Student: The target is the flagellar export protein FliJ from Burkholderiales: MTHPPEPLRSLERLVDVREREVDRLTADMADKRALRDRFLRSIERMEHLAHSSGASGGTLLAQALNRGAYKQAMLHLAHTHRQDLGRHEADLAQAQQQLTQAVRRKEVLGQVLEQRQQVQALAAQALQQKRDDELASQVWWRGQA

The starting design is a 63-residue minibinder: MKKKKSKSEELFDKWADRVVAELIPIFEDDAEETAKEDPDEARELLKNAEKFIDLFIEFVFGD

Predicted structure:
Amino acid sequence: MTHPPEPLRSLERLVDVREREVDRLTADMADKRALRDRFLRSIERMEHLAHSSGASGGTLLAQALNRGAYKQAMLHLAHTHRQDLGRHEADLAQAQQQLTQAVRRKEVLGQVLEQRQQVQALAAQALQQKRDDELASQVWWRGQA
Amino acid sequence: MKKKKSKSEELFDKWADRVVAELIPIFEDDAEETAKEDPDEARELLKNAEKFIDLFIEFVFGD
Repeated sequence: MTHPPEPLRSLERLVDVREREVDRLTADMADKRALRDRFLRSIERMEHLAHSSGASGGTLLAQALNRGAYKQAMLHLAHTHRQDLGRHEADLAQAQQQLTQAVRRKEVLGQVLEQRQQVQALAAQALQQKRDDELASQVWWRGQA
Repeated sequence: MKKKKSKSEELFDKWADRVVAELIPIFEDDAEETAKEDPDEARELLKNAEKFIDLFIEFVFGD
């Protein structure tokens, strides 16, 4: 395959840069979603422990939670940290919007690259057709003698 | 390779530290009140509170 012209190589590099940006934002989103799930599990475990008379972790945990003040403190802490989770979910929504916009920018540049490649291919075909026509004209002249 | 915590992992660690820090005074106040009438029971409550925190950390924050 021949080397693309210099302007196409620059556009191809920019598309590659955009693709790496999308990949980075995708990985960041996956990390944020995994951490949201970890927050949710920890909060649900606290709430389960606060409401359960047969909590996991043995009789010591169950005996401590029979003291009402400890149970109420854990419910309060879980509620407070659901608010912290809400802030993380807002950050996650913003990151999703950034990823969506990055994907759109990459797709637009990909379309521009594809259009320019087509224009170059058509120009190359037109040049080849002109050369073929010139050769046919030369053969015609020689055959008329 | 050196450990590098993400911003999100630092947030989770701070939340976990806060939860434990807010539980400790509640256990201490309970033991202090109990010690007014039964100092041996108060010592047992504090020992059980330490075990509770260890089990709580493992159960709530463990993978």

How does it sit on the target?

Tutor: Two binder helices lie against a mostly helical site. On the first, Phe12 and Trp15 meet FliJ's Phe39, Leu23 meets its Leu77, and Asp30 forms a salt bridge with its Arg67. On the second, Phe52, Phe56, Phe59 and Val60 cover a hydrophobic stretch including target Met46, Leu49 and Leu61. All structures and binding effects here are computed predictions, not measurements. Each candidate is made from, and compared with, the best design so far, called the template.

Student: What happens with tyrosine in place of the binder's Trp15 and phenylalanine in place of its Lys51?

Tutor: That is predicted to be very harmful. Trp15 touches target Phe39, Ser42 and Ile43 and hydrogen-bonds to target His81. Tyrosine gives those up and leans toward FliJ's Met46 and Leu77, while the binder's Val19 loses contacts. Position 51 meets target Leu60 either way, so the rearrangement around 15 seems the likelier cause.

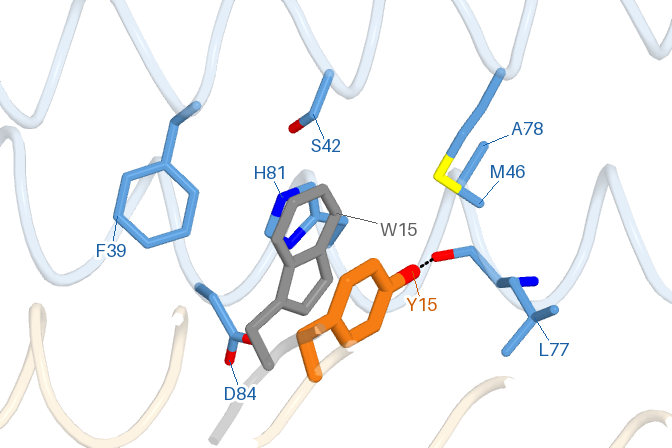
Tyrosine (orange) in place of Trp15 (gray), with target residues including Phe39, Leu77 and His81 in blue. In every panel, a dashed line is a polar contact in that particular model; only those that persist from model to model count as bonds in the text.

Student: And methionine in place of Glu22, with glycine in place of Phe61?

Tutor: The pair is expected to reduce affinity. Methionine extends the first helix's contact from target Leu77 to Ala73 and His76. Glycine, ending the second helix, gains a backbone hydrogen bond to target Arg38 but removes the ring against target Ser42. Lost bulk and added flexibility may outweigh the gains.

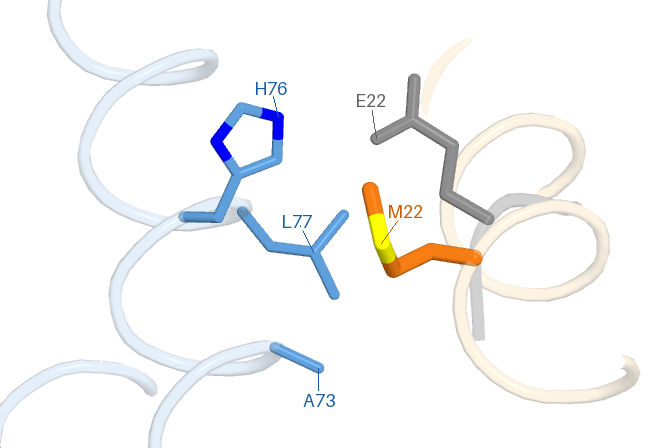
Methionine in place of Glu22, beside target Ala73, His76 and Leu77.

Student: What about serine in place of Glu22 and threonine in place of Val60?

Tutor: This is expected to hurt. Serine still reaches target Leu77. Threonine stays against target Met46 but loses valine's backbone hydrogen bond to target Arg45, and the binder's Trp15 sheds hydrophobic contacts. A hydroxyl may suit the greasy surroundings of 60 poorly, though neither edit is isolated.

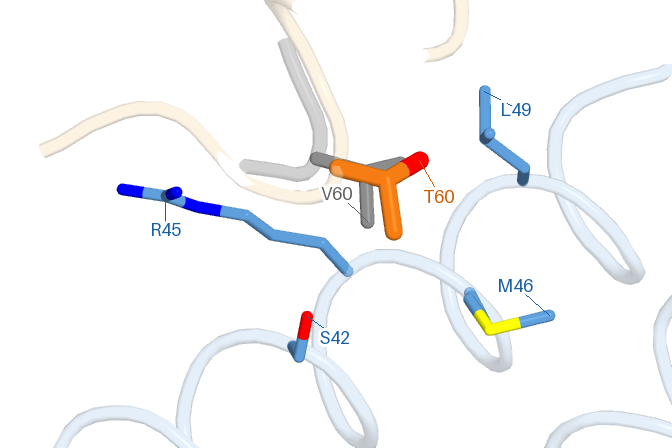
Threonine in place of Val60, with target Ser42, Arg45, Met46 and Leu49.

Student: Suppose we have tyrosine in place of Glu9 and leucine in place of Glu22?

Tutor: Affinity is expected to fall sharply. Glu9 only grazes target Leu35, and tyrosine finds no stable partner. Leucine adds target His76, but the binder shifts and its Trp15 loses the hydrogen bond to target His81. These contacts don't reveal which edit drives the shift.

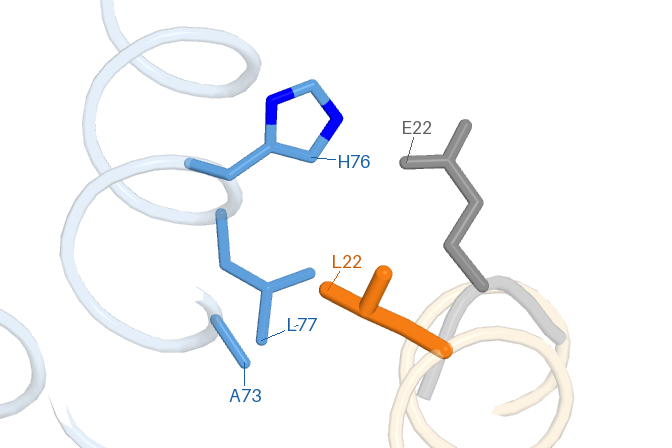
Leucine in place of Glu22, near target Ala73, His76 and Leu77.

Student: How about leucine in place of Ile26 and glutamine in place of Phe27?

Tutor: They are predicted to be harmless but no help, so the template stays. On the first helix, leucine trades target Ala73 for Ala69, and glutamine mostly lets go of target Tyr70. The binder's Phe52 picks up that ring, perhaps compensating.

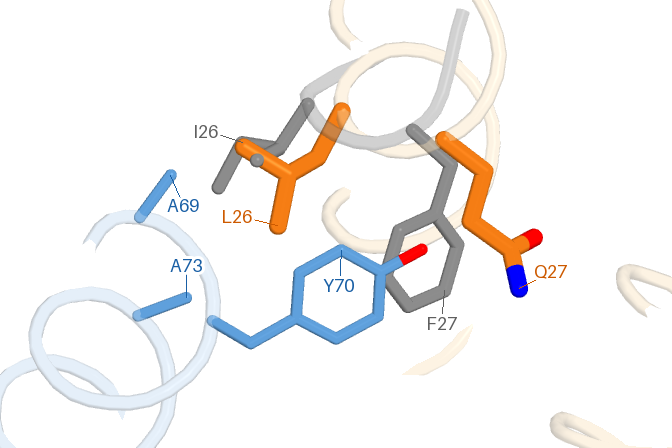
Leucine in place of Ile26 and glutamine in place of Phe27, with target Ala69, Tyr70 and Ala73.

Student: What of glutamate in place of Val60 and glutamine in place of Asp63?

Tutor: This candidate is expected to hurt badly, and it cannot be placed reliably on FliJ. The terminal Asp63 hardly engages the target, whereas Val60 rests against target Ser42 and Met46. Burying a charge there is a plausible cost.

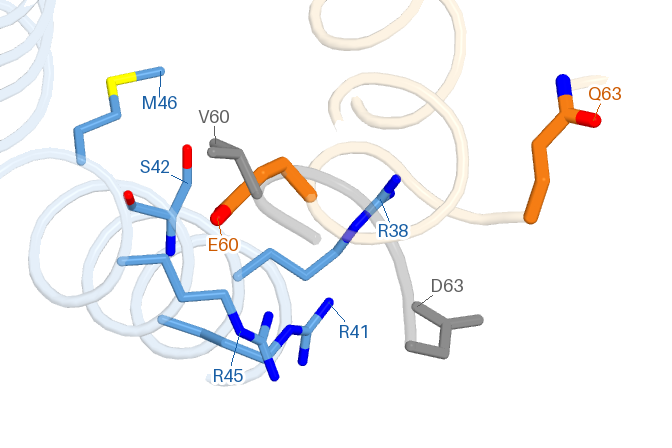
Glutamate in place of Val60 and glutamine in place of Asp63, with target Arg38, Ser42, Arg45 and Met46.

Student: And leucine in place of both Phe52 and Val60?

Tutor: Predicted affinity is essentially unchanged, and neither edit is kept. Leu52 retains target Leu61 and Ala64. Leu60 preserves the backbone hydrogen bonds to target Ser42 and Arg45 and reaches target Met74. Both sites seem to tolerate a medium-sized hydrophobic side chain.

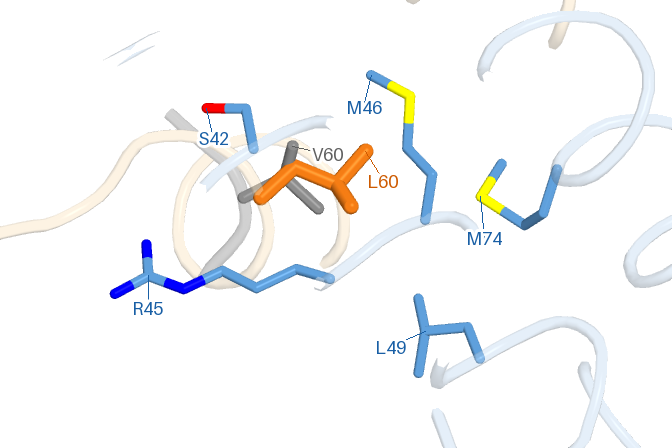
Leucine in place of Val60, among target Ser42, Arg45, Met46 and Met74.

Student: Then valine in place of Leu23, with phenylalanine in place of Val60?

Tutor: That is predicted to be very harmful, leaving no dependable binding arrangement. Both edits are hydrophobic, so shape may matter: valine could fall short of target Leu77, or the ring could crowd target Ser42 and Met46.

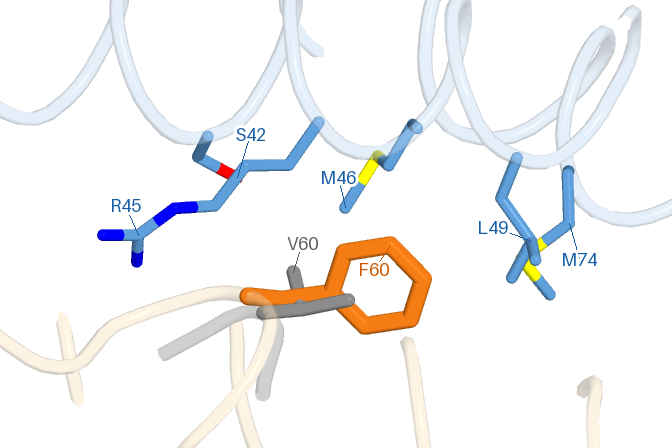
Phenylalanine in place of Val60, with target Ser42, Met46, Leu49 and Met74.

Student: What do arginine in place of Glu9 and aspartate in place of Gly62 do?

Tutor: They are expected to reduce affinity. Position 9 remains marginal, and 62, in the tail, keeps its backbone hydrogen bond to target Arg45, so local contacts explain little. Elsewhere, target His81 loses its hydrogen bond with the binder's Trp15 and its contact with the binder's Val19.

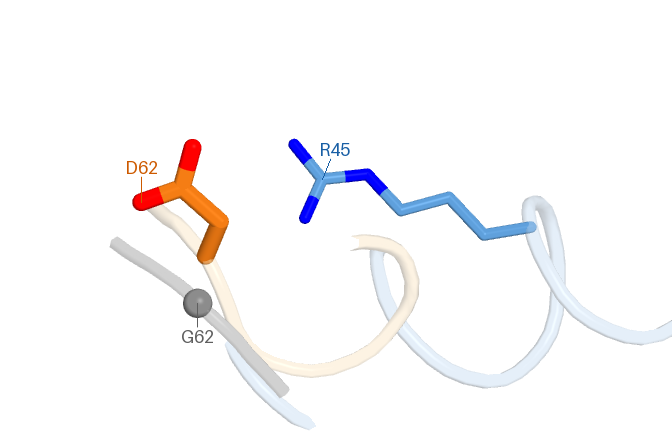
Aspartate in place of Gly62, beside target Arg45.

Student: How about serine in place of Val19 and tyrosine in place of Glu22?

Tutor: The pair is predicted to be helpful, and this candidate becomes the template. Val19 touches target Met46 and His81; serine instead hydrogen-bonds to that histidine and meets target Leu77. Tyrosine spreads across target Ala73, His76 and Leu77, where glutamate reaches only the leucine. Either gain may offset the contacts that the binder's Ile26 and Asp30 lose with target Tyr70.

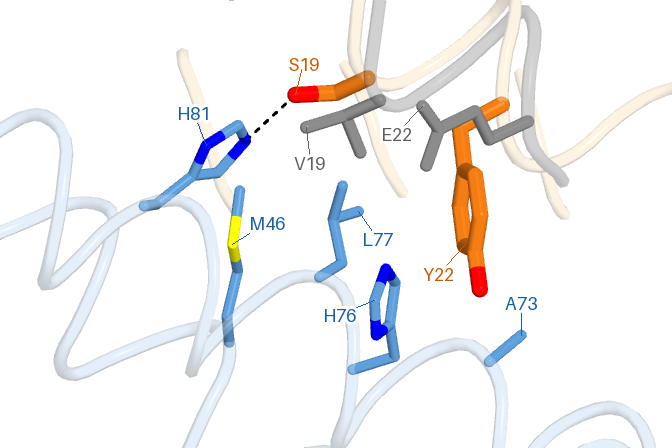
Serine in place of Val19 and tyrosine in place of Glu22, with target Ala73, His76, Leu77 and His81.

Student: From that template, what about aspartate in place of both Leu23 and Phe59?

Tutor: A large loss of affinity is expected, with no trustworthy placement. In the template, Leu23 lies against target Met74 and Leu77, and Phe59 against target Arg45, His48, Leu49 and Leu61. Short, charged side chains probably cannot cover these largely nonpolar patches.

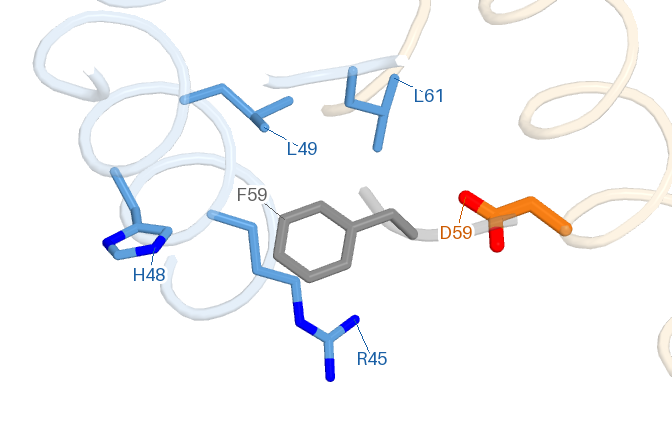
Aspartate in place of Phe59, laid onto the template's pose, with target Arg45, His48, Leu49 and Leu61.

Student: And leucine in place of Ser19, with histidine in place of Tyr22?

Tutor: Together they are expected to hurt considerably. Leucine keeps target Leu77 but cannot supply serine's hydrogen bond to target His81, and the smaller histidine ring misses target Ala73. The binder's Leu23 also loses target Leu77, possibly because extra bulk at 19 disturbs the fit.

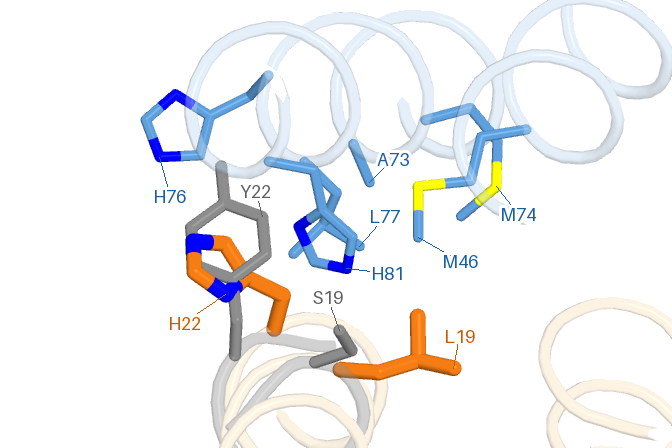
Leucine in place of Ser19 and histidine in place of Tyr22, near target Ala73, His76, Leu77 and His81.

Student: What follows from lysine in place of Phe12 and glutamine in place of Leu23?

Tutor: They are predicted to be highly harmful, and the binder's position becomes uncertain. The template's Phe12 covers target Leu35 and Arg38, so lysine would bring like charges together. Glutamine would put a polar group against target Met74 and Leu77. Either could be costly.

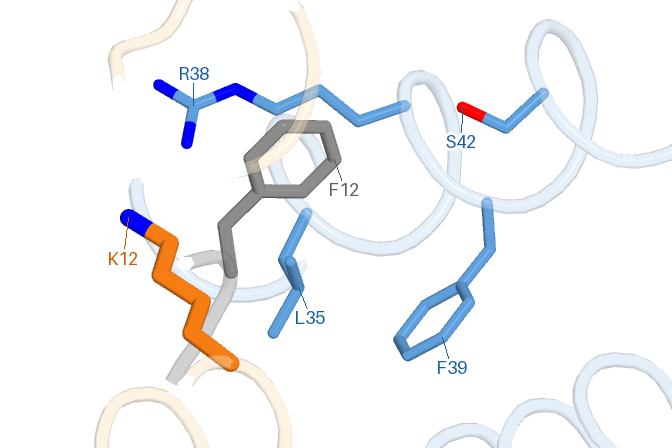
Lysine in place of Phe12, with target Leu35, Arg38, Phe39 and Ser42.

Student: Suppose it is valine in place of Ser6 and tyrosine in place of Phe52?

Tutor: That is expected to hurt. Valine, in the opening loop, merely brushes target Asp31. Phe52 nestles among target Leu61, Ala64, Leu65, Tyr70 and Met74, but tyrosine keeps only the alanine, suggesting that its hydroxyl fits this hydrophobic pocket poorly.

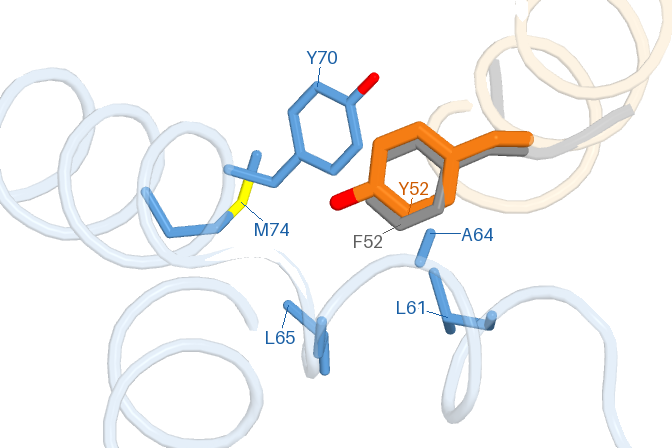
Tyrosine in place of Phe52, among target Leu61, Ala64, Leu65, Tyr70 and Met74.

Student: What about leucine in place of Trp15 and tyrosine in place of Phe61?

Tutor: This is expected to enhance affinity, and both edits enter the template. Leucine keeps only target Phe39 from tryptophan's broad footprint. Tyr61 retains target Ser42 and Met46, adds a backbone hydrogen bond to target Arg38, and hydrogen-bonds to target His81, which binder positions 15 and 19 no longer do. The smaller leucine may make room for tyrosine, though neither can be credited alone.

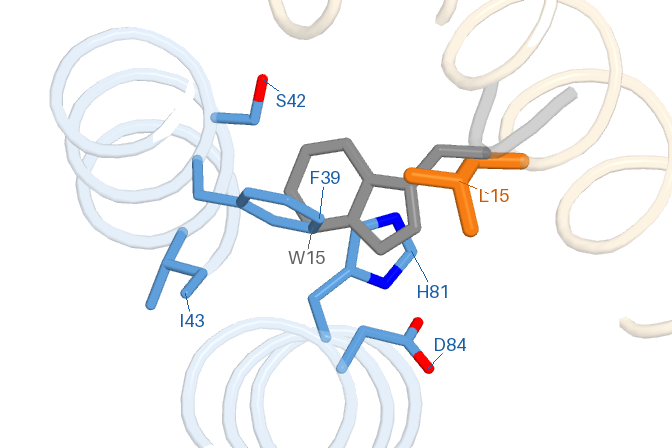
Leucine in place of Trp15, with target Phe39, Ser42, Ile43, His81 and Asp84.

Student: And aspartate in place of Glu9, with tyrosine in place of Phe59?

Tutor: The predicted effect is neutral, so the template stands. Aspartate turns a glancing contact with target Arg38 into a salt bridge, and tyrosine hydrogen-bonds to target His48 while staying against target Leu49. The new polar bonds may only repay the cost of displacing water.

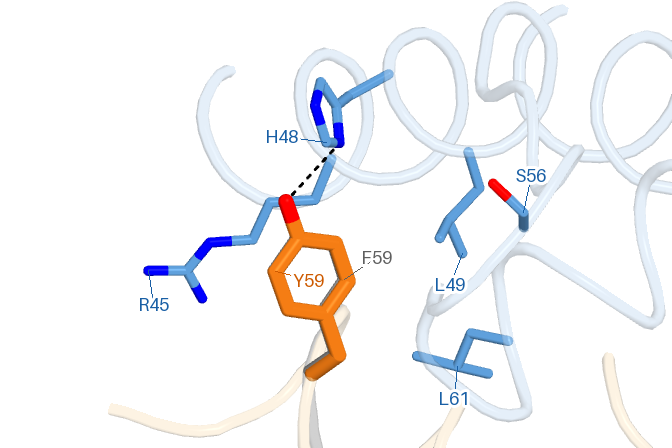
Tyrosine in place of Phe59, beside target Arg45, His48 and Leu49.

Student: How about phenylalanine in place of Ser19 and serine in place of Asp30?

Tutor: These are expected to reduce affinity greatly, and no reliable complex emerges. A large ring may not fit where Ser19 meets target Leu77, while serine at 30 cannot form aspartate's salt bridge with target Arg67.

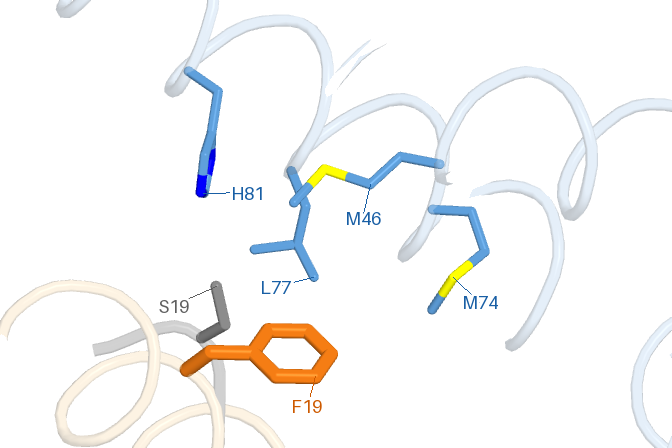
Phenylalanine in place of Ser19, laid onto the template's pose, with target Met46, Met74, Leu77 and His81.

Student: Which design comes out best overall?

Tutor: The one carrying Leu15, Ser19, Tyr22 and Tyr61, which has a confidently modelled interface and is predicted to bind far better than the start: MKKKKSKSEELFDKLADRSVAYLIPIFEDDAEETAKEDPDEARELLKNAEKFIDLFIEFVYGD

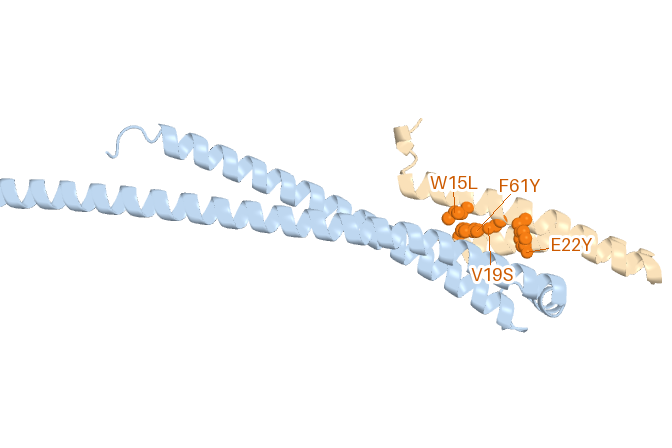
The final complex, with FliJ pale blue, the binder pale orange and side chains that differ from the start as orange spheres.

Student: So what does this target want from a binder?

Tutor: The predictions favor a long hydrophobic face. On the first helix, Phe12 and Leu15 cover target Phe39, while Tyr22 and Leu23 cover the area around target Leu77. On the second, Phe52, Phe56 and Phe59 line FliJ's leucines and methionines, and position 60 suits valine or leucine. Polar partners complete the fit: Tyr61 for target His81, Asp30 for target Arg67, Arg18 for target Asp84, and the binder's C-terminal backbone for target Arg38, Ser42 and Arg45.

Because the edits come in pairs, single-position lessons are inferences. Still, the predictions favor keeping 19 small and 52 nonpolar, and avoiding lysine at 12, aspartate at 59, glycine at 61, a shorter or polar side chain at 23, and a polar, charged or aromatic one at 60.